Engineer: What surface does this nanobody cover on its target, a DNA-binding protein?

Target: MAETPDVRPVGDLPNEIGKTAARELSVHGITSLEQVARHSRKELLAIHGVGPKAVTILGEALAAQGLDYTGP

Starting nanobody: QVQLQESGGGLVQPGGSLTLSCAASGYTSSILATGWFRQAPGKENEGVAAIGRSISSGTYADSVKGRFTISRDNAKDTVYLRMNSLKPEDTAIYYCASVVPYSGGRGGFDYWGQGTQVTVSS

In silico complex, binder last:
């Protein structure tokens, strides 16, 4: 699928995590990087639909904001 | 270790454009994110833009949104900052910095370049 990139500010979750991961995170009240940073990698991996790729990409987004997960 | 080298700074008139480059060397596969920061005389260092290794779009300070674009070329281990519609208040030394995995979990940026001067003056 060829789509024109959206040029809006990115302080929210990166699109690269995919719609499934974003939806499941939203169901769990996680819609911002500040909220992601309140959790460990293991806590997010336990969410159905949130896999290692999404957790890695979220880690990159956190790092870009000077943030990190609470732990592994 | 990671080393960073900025280039592309210079003197430009208001409304002009410049593109800065941040070339990384060393253990570049460990870089999680790269950011641009700037420091004007008498002011504190401020974040300008940042981008994650696997993320296609950057994040920006409000003062540069719509004018600056951060991008990366992973094959060249280089991150770019395209600066358009430059204003005198953009005058500063621009630094790139990178984040790598760190066992201490402190946050912040681990490696810094030497800086490149951008001067916007008529």
């Amino acid at each position: 699928m060829a789509e024109t990139p959206d040029v809006r500010p990115v302080g929210d979750l990166p699109n690269e995590i995919g719609k499934t991961a974003a939806r499941e995170l939203s169901v769990h009240g996680i819609t911002s990087l500040e909220q992601v940073a309140r959790h460990s990698r293991k806590e997010l991996l336990a969410i159905h639909g949130v896999g290692p790729k999404a957790v890695t990409i979220l880690g990159e987004a956190l790092a870009a904001q000077g943030l990190d997960y609470t732990g592994p | 270790q990671v080393q960073l080298q900025e280039s592309g700074g210079g003197l430009v008139q208001p409304g002009g454009s410049l593109t800065l480059s941040c070339a990384a060397s060393g253990y570049t596969s460990s870089i999680l994110a790269t950011g641009w920061f700037r420091q004007a005389p008498g002011k504190e260092n401020e974040g300008v833009a940042a981008i994650g290794r696997s993320i296609s779009s950057g994040t920006y300070a409000d003062s540069v949104k719509g004018r600056f674009t951060i991008s990366r070329d992973n094959a060249k281990d280089t991150v770019y900052l395209r600066m358009n519609s430059l204003k005198p208040e953009d005058t500063a030394i621009y630094y790139c910095a990178s984040v790598v995995p760190y066992s201490g979990g402190r946050g912040g940026f681990d490696y810094w370049g030497q800086g490149t001067q951008v001067t916007v003056s008529s």

Analyst: Mainly a helix bearing target Glu60, Ala63 and Ala64, plus nearby Pro14 and Glu16. The binder's CDR2 loop supplies most contacts. Numbering is sequential along each chain. All structures and binding effects here are computed, not measured.

Engineer: The first trial is R53I, in CDR2, where Arg53's backbone hydrogen-bonds to target Glu60. How well does it bind afterward?

Analyst: Less well than before, by prediction. No reliable pose emerges. Isoleucine branches close to the backbone, which may disturb that bond.

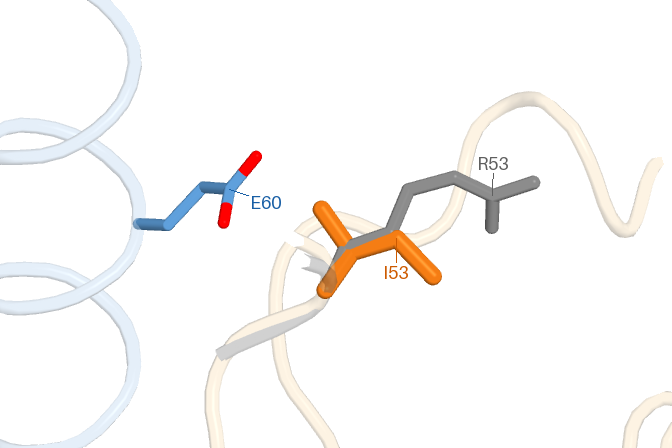
R53I overlaid on the earlier pose by target Glu60, with the old side chain gray, the new orange and target residues blue. Throughout, dashed lines are the polar contacts of just the one model drawn; some don't hold up in repeat predictions, and the text doesn't count them.

Engineer: In CDR2, Gly52 grazes target Glu60 and Ala64, while Ile55 rests against Pro14, Ile57, Glu60 and Ala61. Is G52N/I55W worth synthesizing, judging by its predicted binding?

Analyst: No, it is predicted to bind worse. Its placement is uncertain. Either larger residue could crowd the interface.

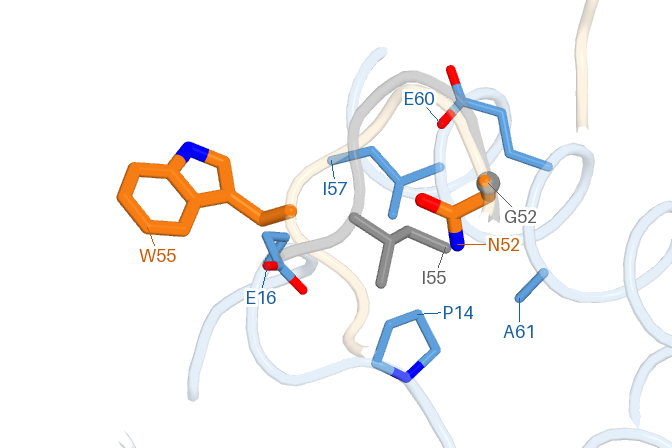
G52N/I55W overlaid on the earlier pose by target Pro14, Glu16, Ile57, Glu60 and Ala61.

Engineer: Back to Arg53 and its backbone bond to target Glu60. Tell me if R53H compromises binding.

Analyst: It doesn't; predicted binding strengthens, making this the current lead. His53 keeps the bond and the pose shifts. The contacts don't explain the gain.

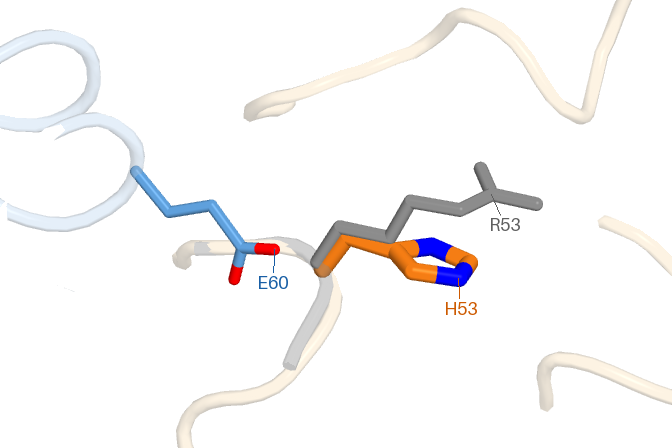
R53H beside target Glu60.

Engineer: Phe109 in CDR3 only brushes target Ala63. So if I introduce F109W, does binding go down?

Analyst: Yes, it is predicted to drop. Trp109 hydrogen-bonds to target Thr4, but the binder moves, perhaps accommodating the larger ring at a cost elsewhere.

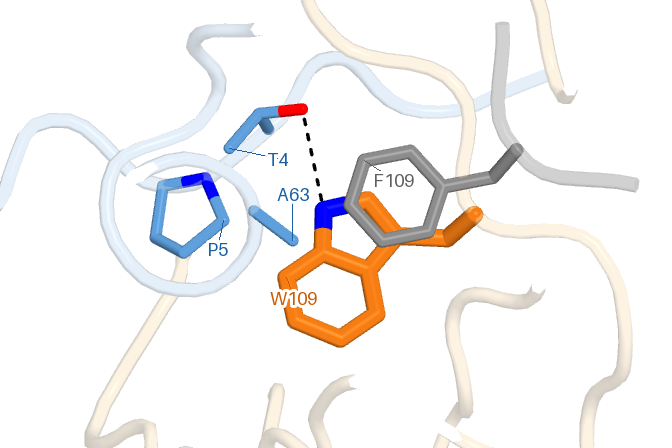
F109W with target Thr4, Pro5 and Ala63.

Engineer: Ser54 in CDR2 hydrogen-bonds to target Glu60 through both backbone and side chain. Is S54R an improvement over the current lead?

Analyst: No, it's predicted to be a large step backward, with no dependable pose. Arginine complements glutamate's charge but may be too long to replace serine's short-range bond.

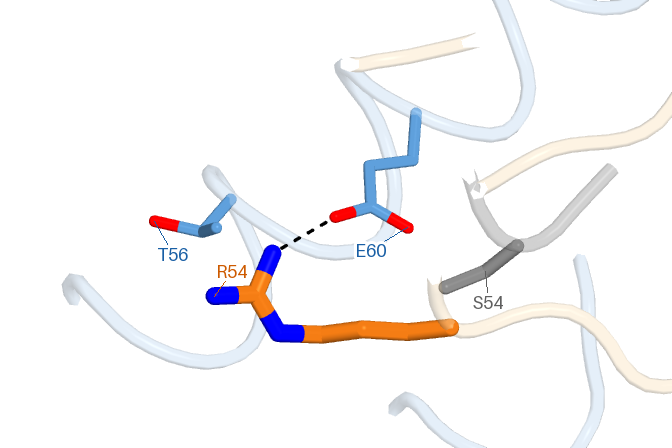
S54R with target Thr56 and Glu60.

Engineer: S54T changes that same partner of target Glu60. Would you keep it or drop it?

Analyst: Drop it; predicted binding suffers badly, and the pose is unresolved. Threonine retains a hydroxyl, so its extra methyl may fit poorly in this design.

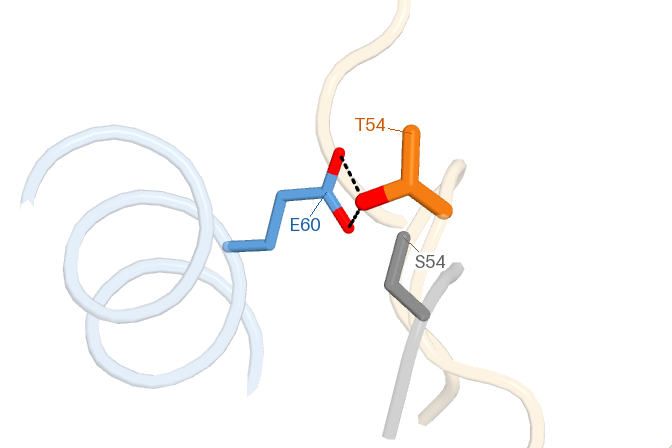
S54T beside target Glu60.

Engineer: In the current lead, Ile55 contacts target Pro14, Glu16, Ile57, Glu60 and Ala61, and Phe109 skims Ala63. After I55V/F109W, how well does it bind?

Analyst: It is expected to bind far less well, with no trustworthy pose. F109W was already unfavorable alone, and valine may add a packing defect.

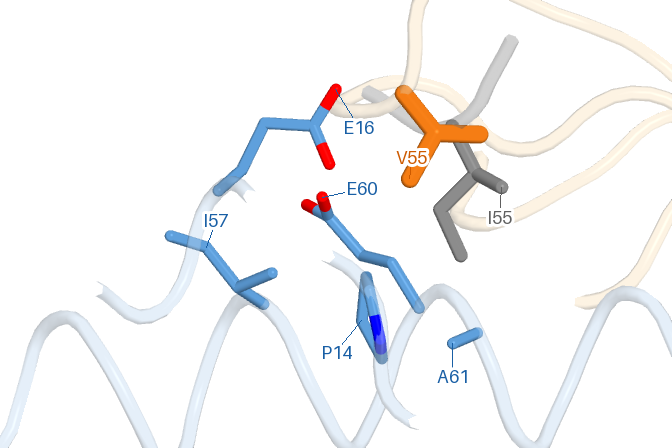
I55V, from I55V/F109W, with target Pro14, Glu16, Ile57, Glu60 and Ala61.

Engineer: S54Y/G107P replaces Ser54, bonded to target Glu60, and CDR3's Gly107, which grazes target Gly66. Is it worth making?

Analyst: No, its computed binding is much worse. It has no convincing placement. Tyrosine's bulk or proline's backbone restriction could be responsible.

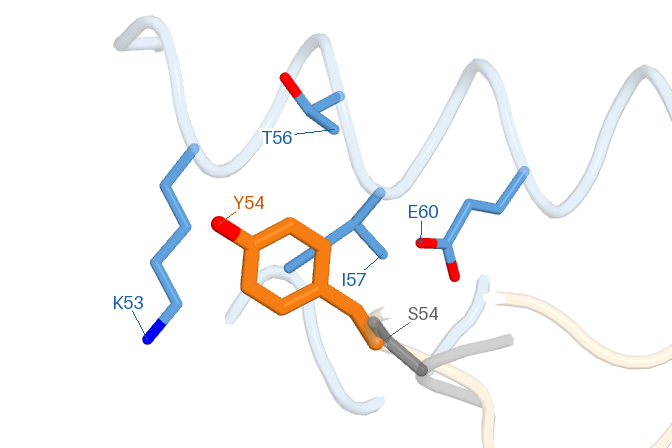
S54Y, from S54Y/G107P, with target Lys53, Thr56, Ile57 and Glu60.

Engineer: Now I55V alone, at the residue nestled between target Pro14 and the Glu60 helix. Tell me if it compromises binding.

Analyst: Yes, severely, by prediction, and again no pose is reliable. The loss needs no help from F109W. Valine is one carbon shorter, suggesting that this hydrophobic contact needs isoleucine's reach.

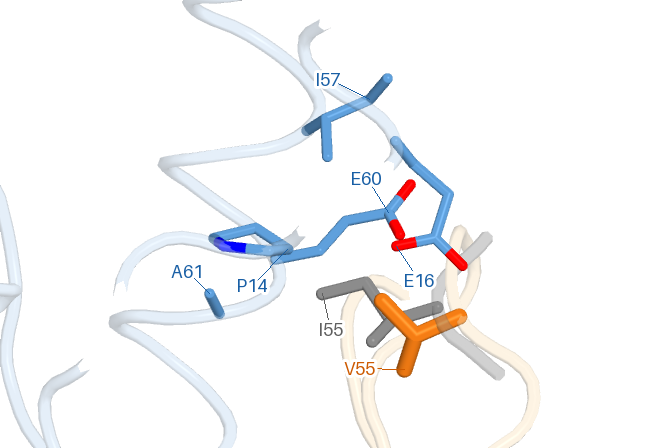
I55V overlaid on the earlier pose by target Pro14, Glu16, Ile57, Glu60 and Ala61.

Engineer: Ser56 in CDR2 bonds to target Glu16 through backbone and side chain. If I introduce S56M, does binding go down?

Analyst: Yes, it is expected to fall. Met56 keeps the backbone bond and lies against Glu16 in a shifted pose. That packing probably cannot replace a hydroxyl donating a hydrogen bond to the carboxylate.

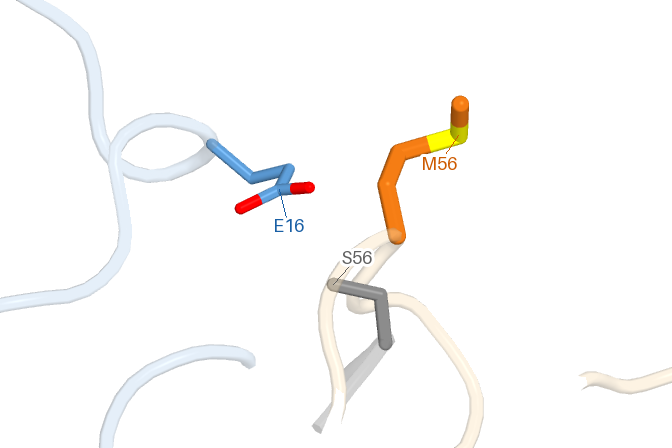
S56M beside target Glu16.

Engineer: Is S54N, again at the serine bonded to target Glu60, an improvement over the current lead?

Analyst: No, it's a predicted step backward. Asn54 keeps both kinds of bond and adds packing against Glu60, but the pose changes. The longer donor may nudge the loop out of position.

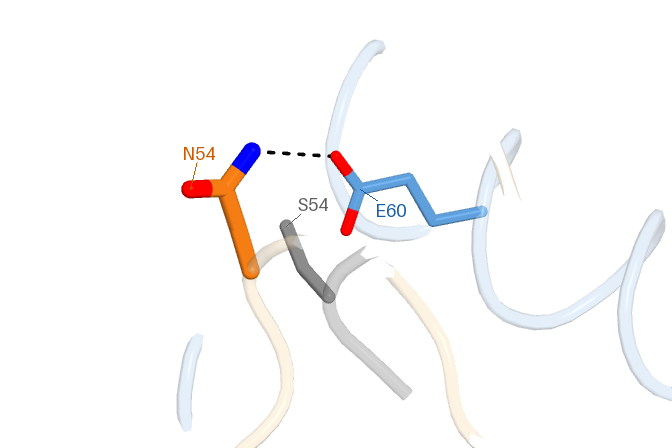
S54N beside target Glu60.

Engineer: Ile51 in CDR2 hardly reaches target Ala64, and Gly108 in CDR3 has no consistent contact. Would you keep I51Q/G108K or drop it?

Analyst: Keep it; predicted binding improves, so both mutations join the current lead. The pose shifts, yet Gln51 still only grazes Ala64 and Lys108 finds no stable partner. The contacts offer no explanation, and neither mutation can be credited alone.

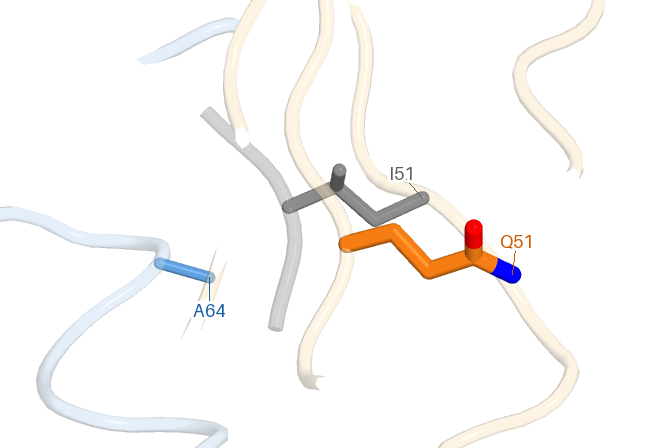
I51Q, from I51Q/G108K, beside target Ala64.

Engineer: Gly107 now lightly touches target Ala63, Gly66, Leu67 and Asp68. After G107L, how well does the nanobody bind?

Analyst: Better than before, by prediction, and it becomes the current lead. Leu107 packs against target Gly59, Leu62, Ala63, Asp68 and Tyr69, and its backbone bonds to Asp68. As the pose shifts, the backbones of binder Gly104 and Gly105 bond to target Arg41, and binder Leu32 meets Glu60, while binder Ala33 leaves Ala63 and Ala64. Leucine probably anchors CDR3 by covering a largely nonpolar patch that glycine left open.

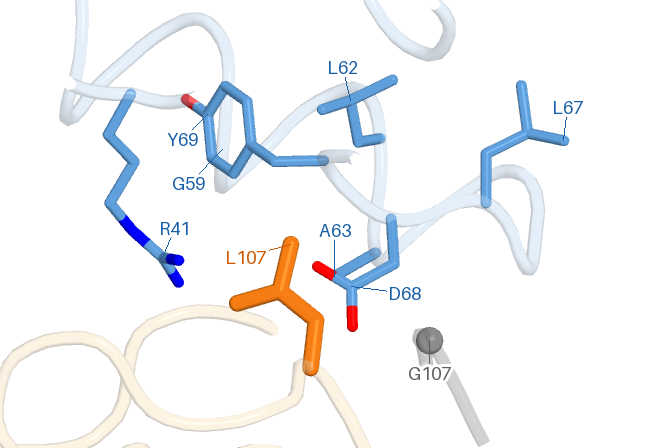
G107L with target Arg41, Gly59, Leu62, Ala63, Leu67, Asp68 and Tyr69.

Engineer: Tyr102 and Ser103 in CDR3 make no lasting target contact. Is Y102P/S103P worth synthesizing?

Analyst: Yes, likely worth it; predicted binding improves, and the pair enters the current lead. Neither proline makes steady contact either. They may stiffen CDR3 in a useful shape, though their separate contributions are unknown.

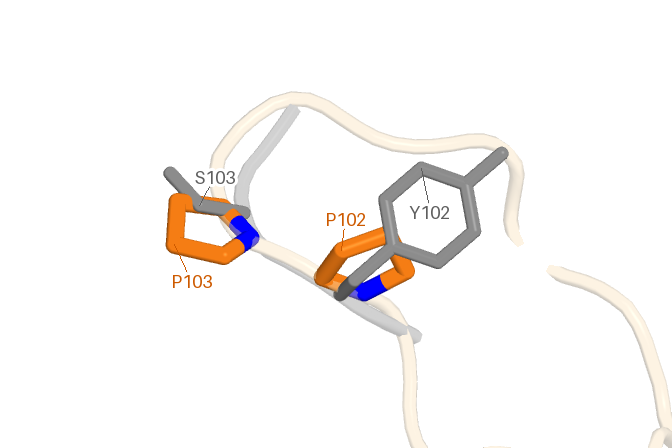
Y102P/S103P, with no target residue close enough to draw.

Engineer: Ala50 in CDR2 sits against target Ala64. Tell me if A50L compromises binding.

Analyst: Yes, predicted binding is heavily compromised. Leu50 still touches Ala64, and both it and binder Phe37 now contact target Pro5. Despite the added contacts, leucine may be too bulky where two alanines fit closely.

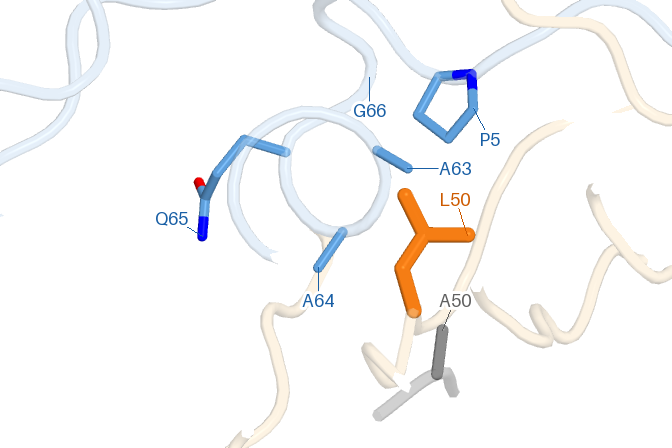
A50L with target Pro5, Ala63, Ala64, Gln65 and Gly66.

Engineer: Ile55 occupies the site by target Pro14 and Ile57, and Leu107 the one by Leu62 and Tyr69. If I swap them with I55L/L107I, does binding go down?

Analyst: Yes, it drops sharply in the prediction. Leu55 loses target Ile57, Ile107 loses target Leu62, and binder Val99 comes off Ala63. The side chains only change branching, so shape probably matters, but either mutation could dominate.

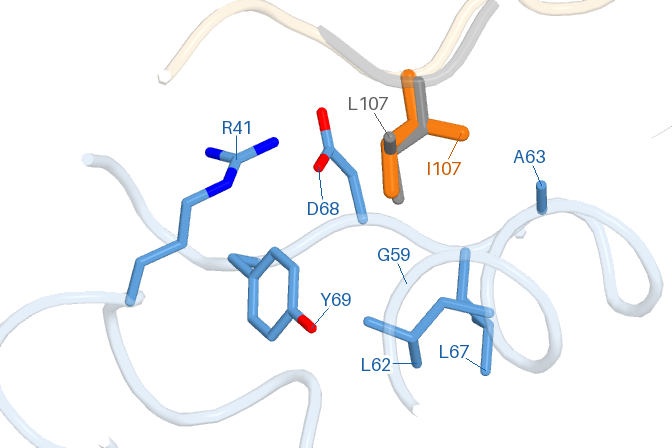
L107I, from I55L/L107I, with target Arg41, Gly59, Leu62, Ala63, Leu67, Asp68 and Tyr69.

Engineer: Ser54 still makes its bonds to target Glu60. Is S54T an improvement over the current lead, as it now stands?

Analyst: No, it's predicted to be on par, so serine stays. Thr54 keeps the bonds and adds packing against Glu60. The same mutation was very damaging earlier; perhaps the better-anchored CDR3 now makes the methyl tolerable.

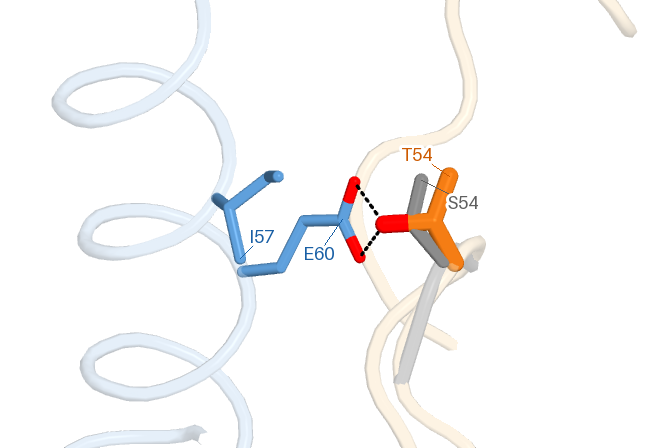
S54T with target Ile57 and Glu60.

Engineer: Which design is best overall?

Analyst: The one carrying I51Q/R53H/Y102P/S103P/G107L/G108K. It is predicted to bind far better than the start, with a confidently modelled interface.

Final nanobody: QVQLQESGGGLVQPGGSLTLSCAASGYTSSILATGWFRQAPGKENEGVAAQGHSISSGTYADSVKGRFTISRDNAKDTVYLRMNSLKPEDTAIYYCASVVPPPGGRLKFDYWGQGTQVTVSS

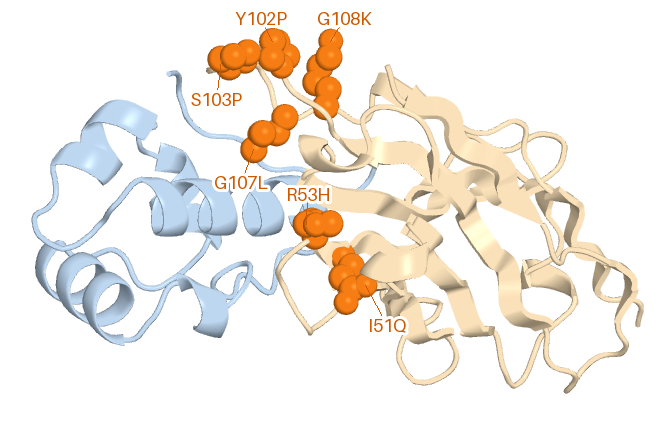
The final complex, target pale blue and binder pale orange, with side chains that differ from the start as orange spheres.

Engineer: What does this target want from a binder?

Analyst: In CDR2, the predictions favor small hydrogen-bond donors facing the target's glutamates: Ser54 for Glu60 and Ser56 for Glu16. Between them, Ile55 fits against target Pro14 and Ile57. Histidine is preferred at binder position 53, and a small alanine at 50, opposite target Ala64.

In CDR3, they favor Leu107 against target Leu62 and Tyr69, the Gly104 and Gly105 backbones bonded to target Arg41, and the preceding proline pair. Binder Arg106 also forms a salt bridge with target Asp68 and bonds to Tyr69's backbone, though no trial varies it.

They argue against long or bulky replacements at binder positions 50, 54 and 56, tryptophan at 109, shortening Ile55, and exchanging the side chains at 55 and 107. Close fit appears to matter more than extra contacts.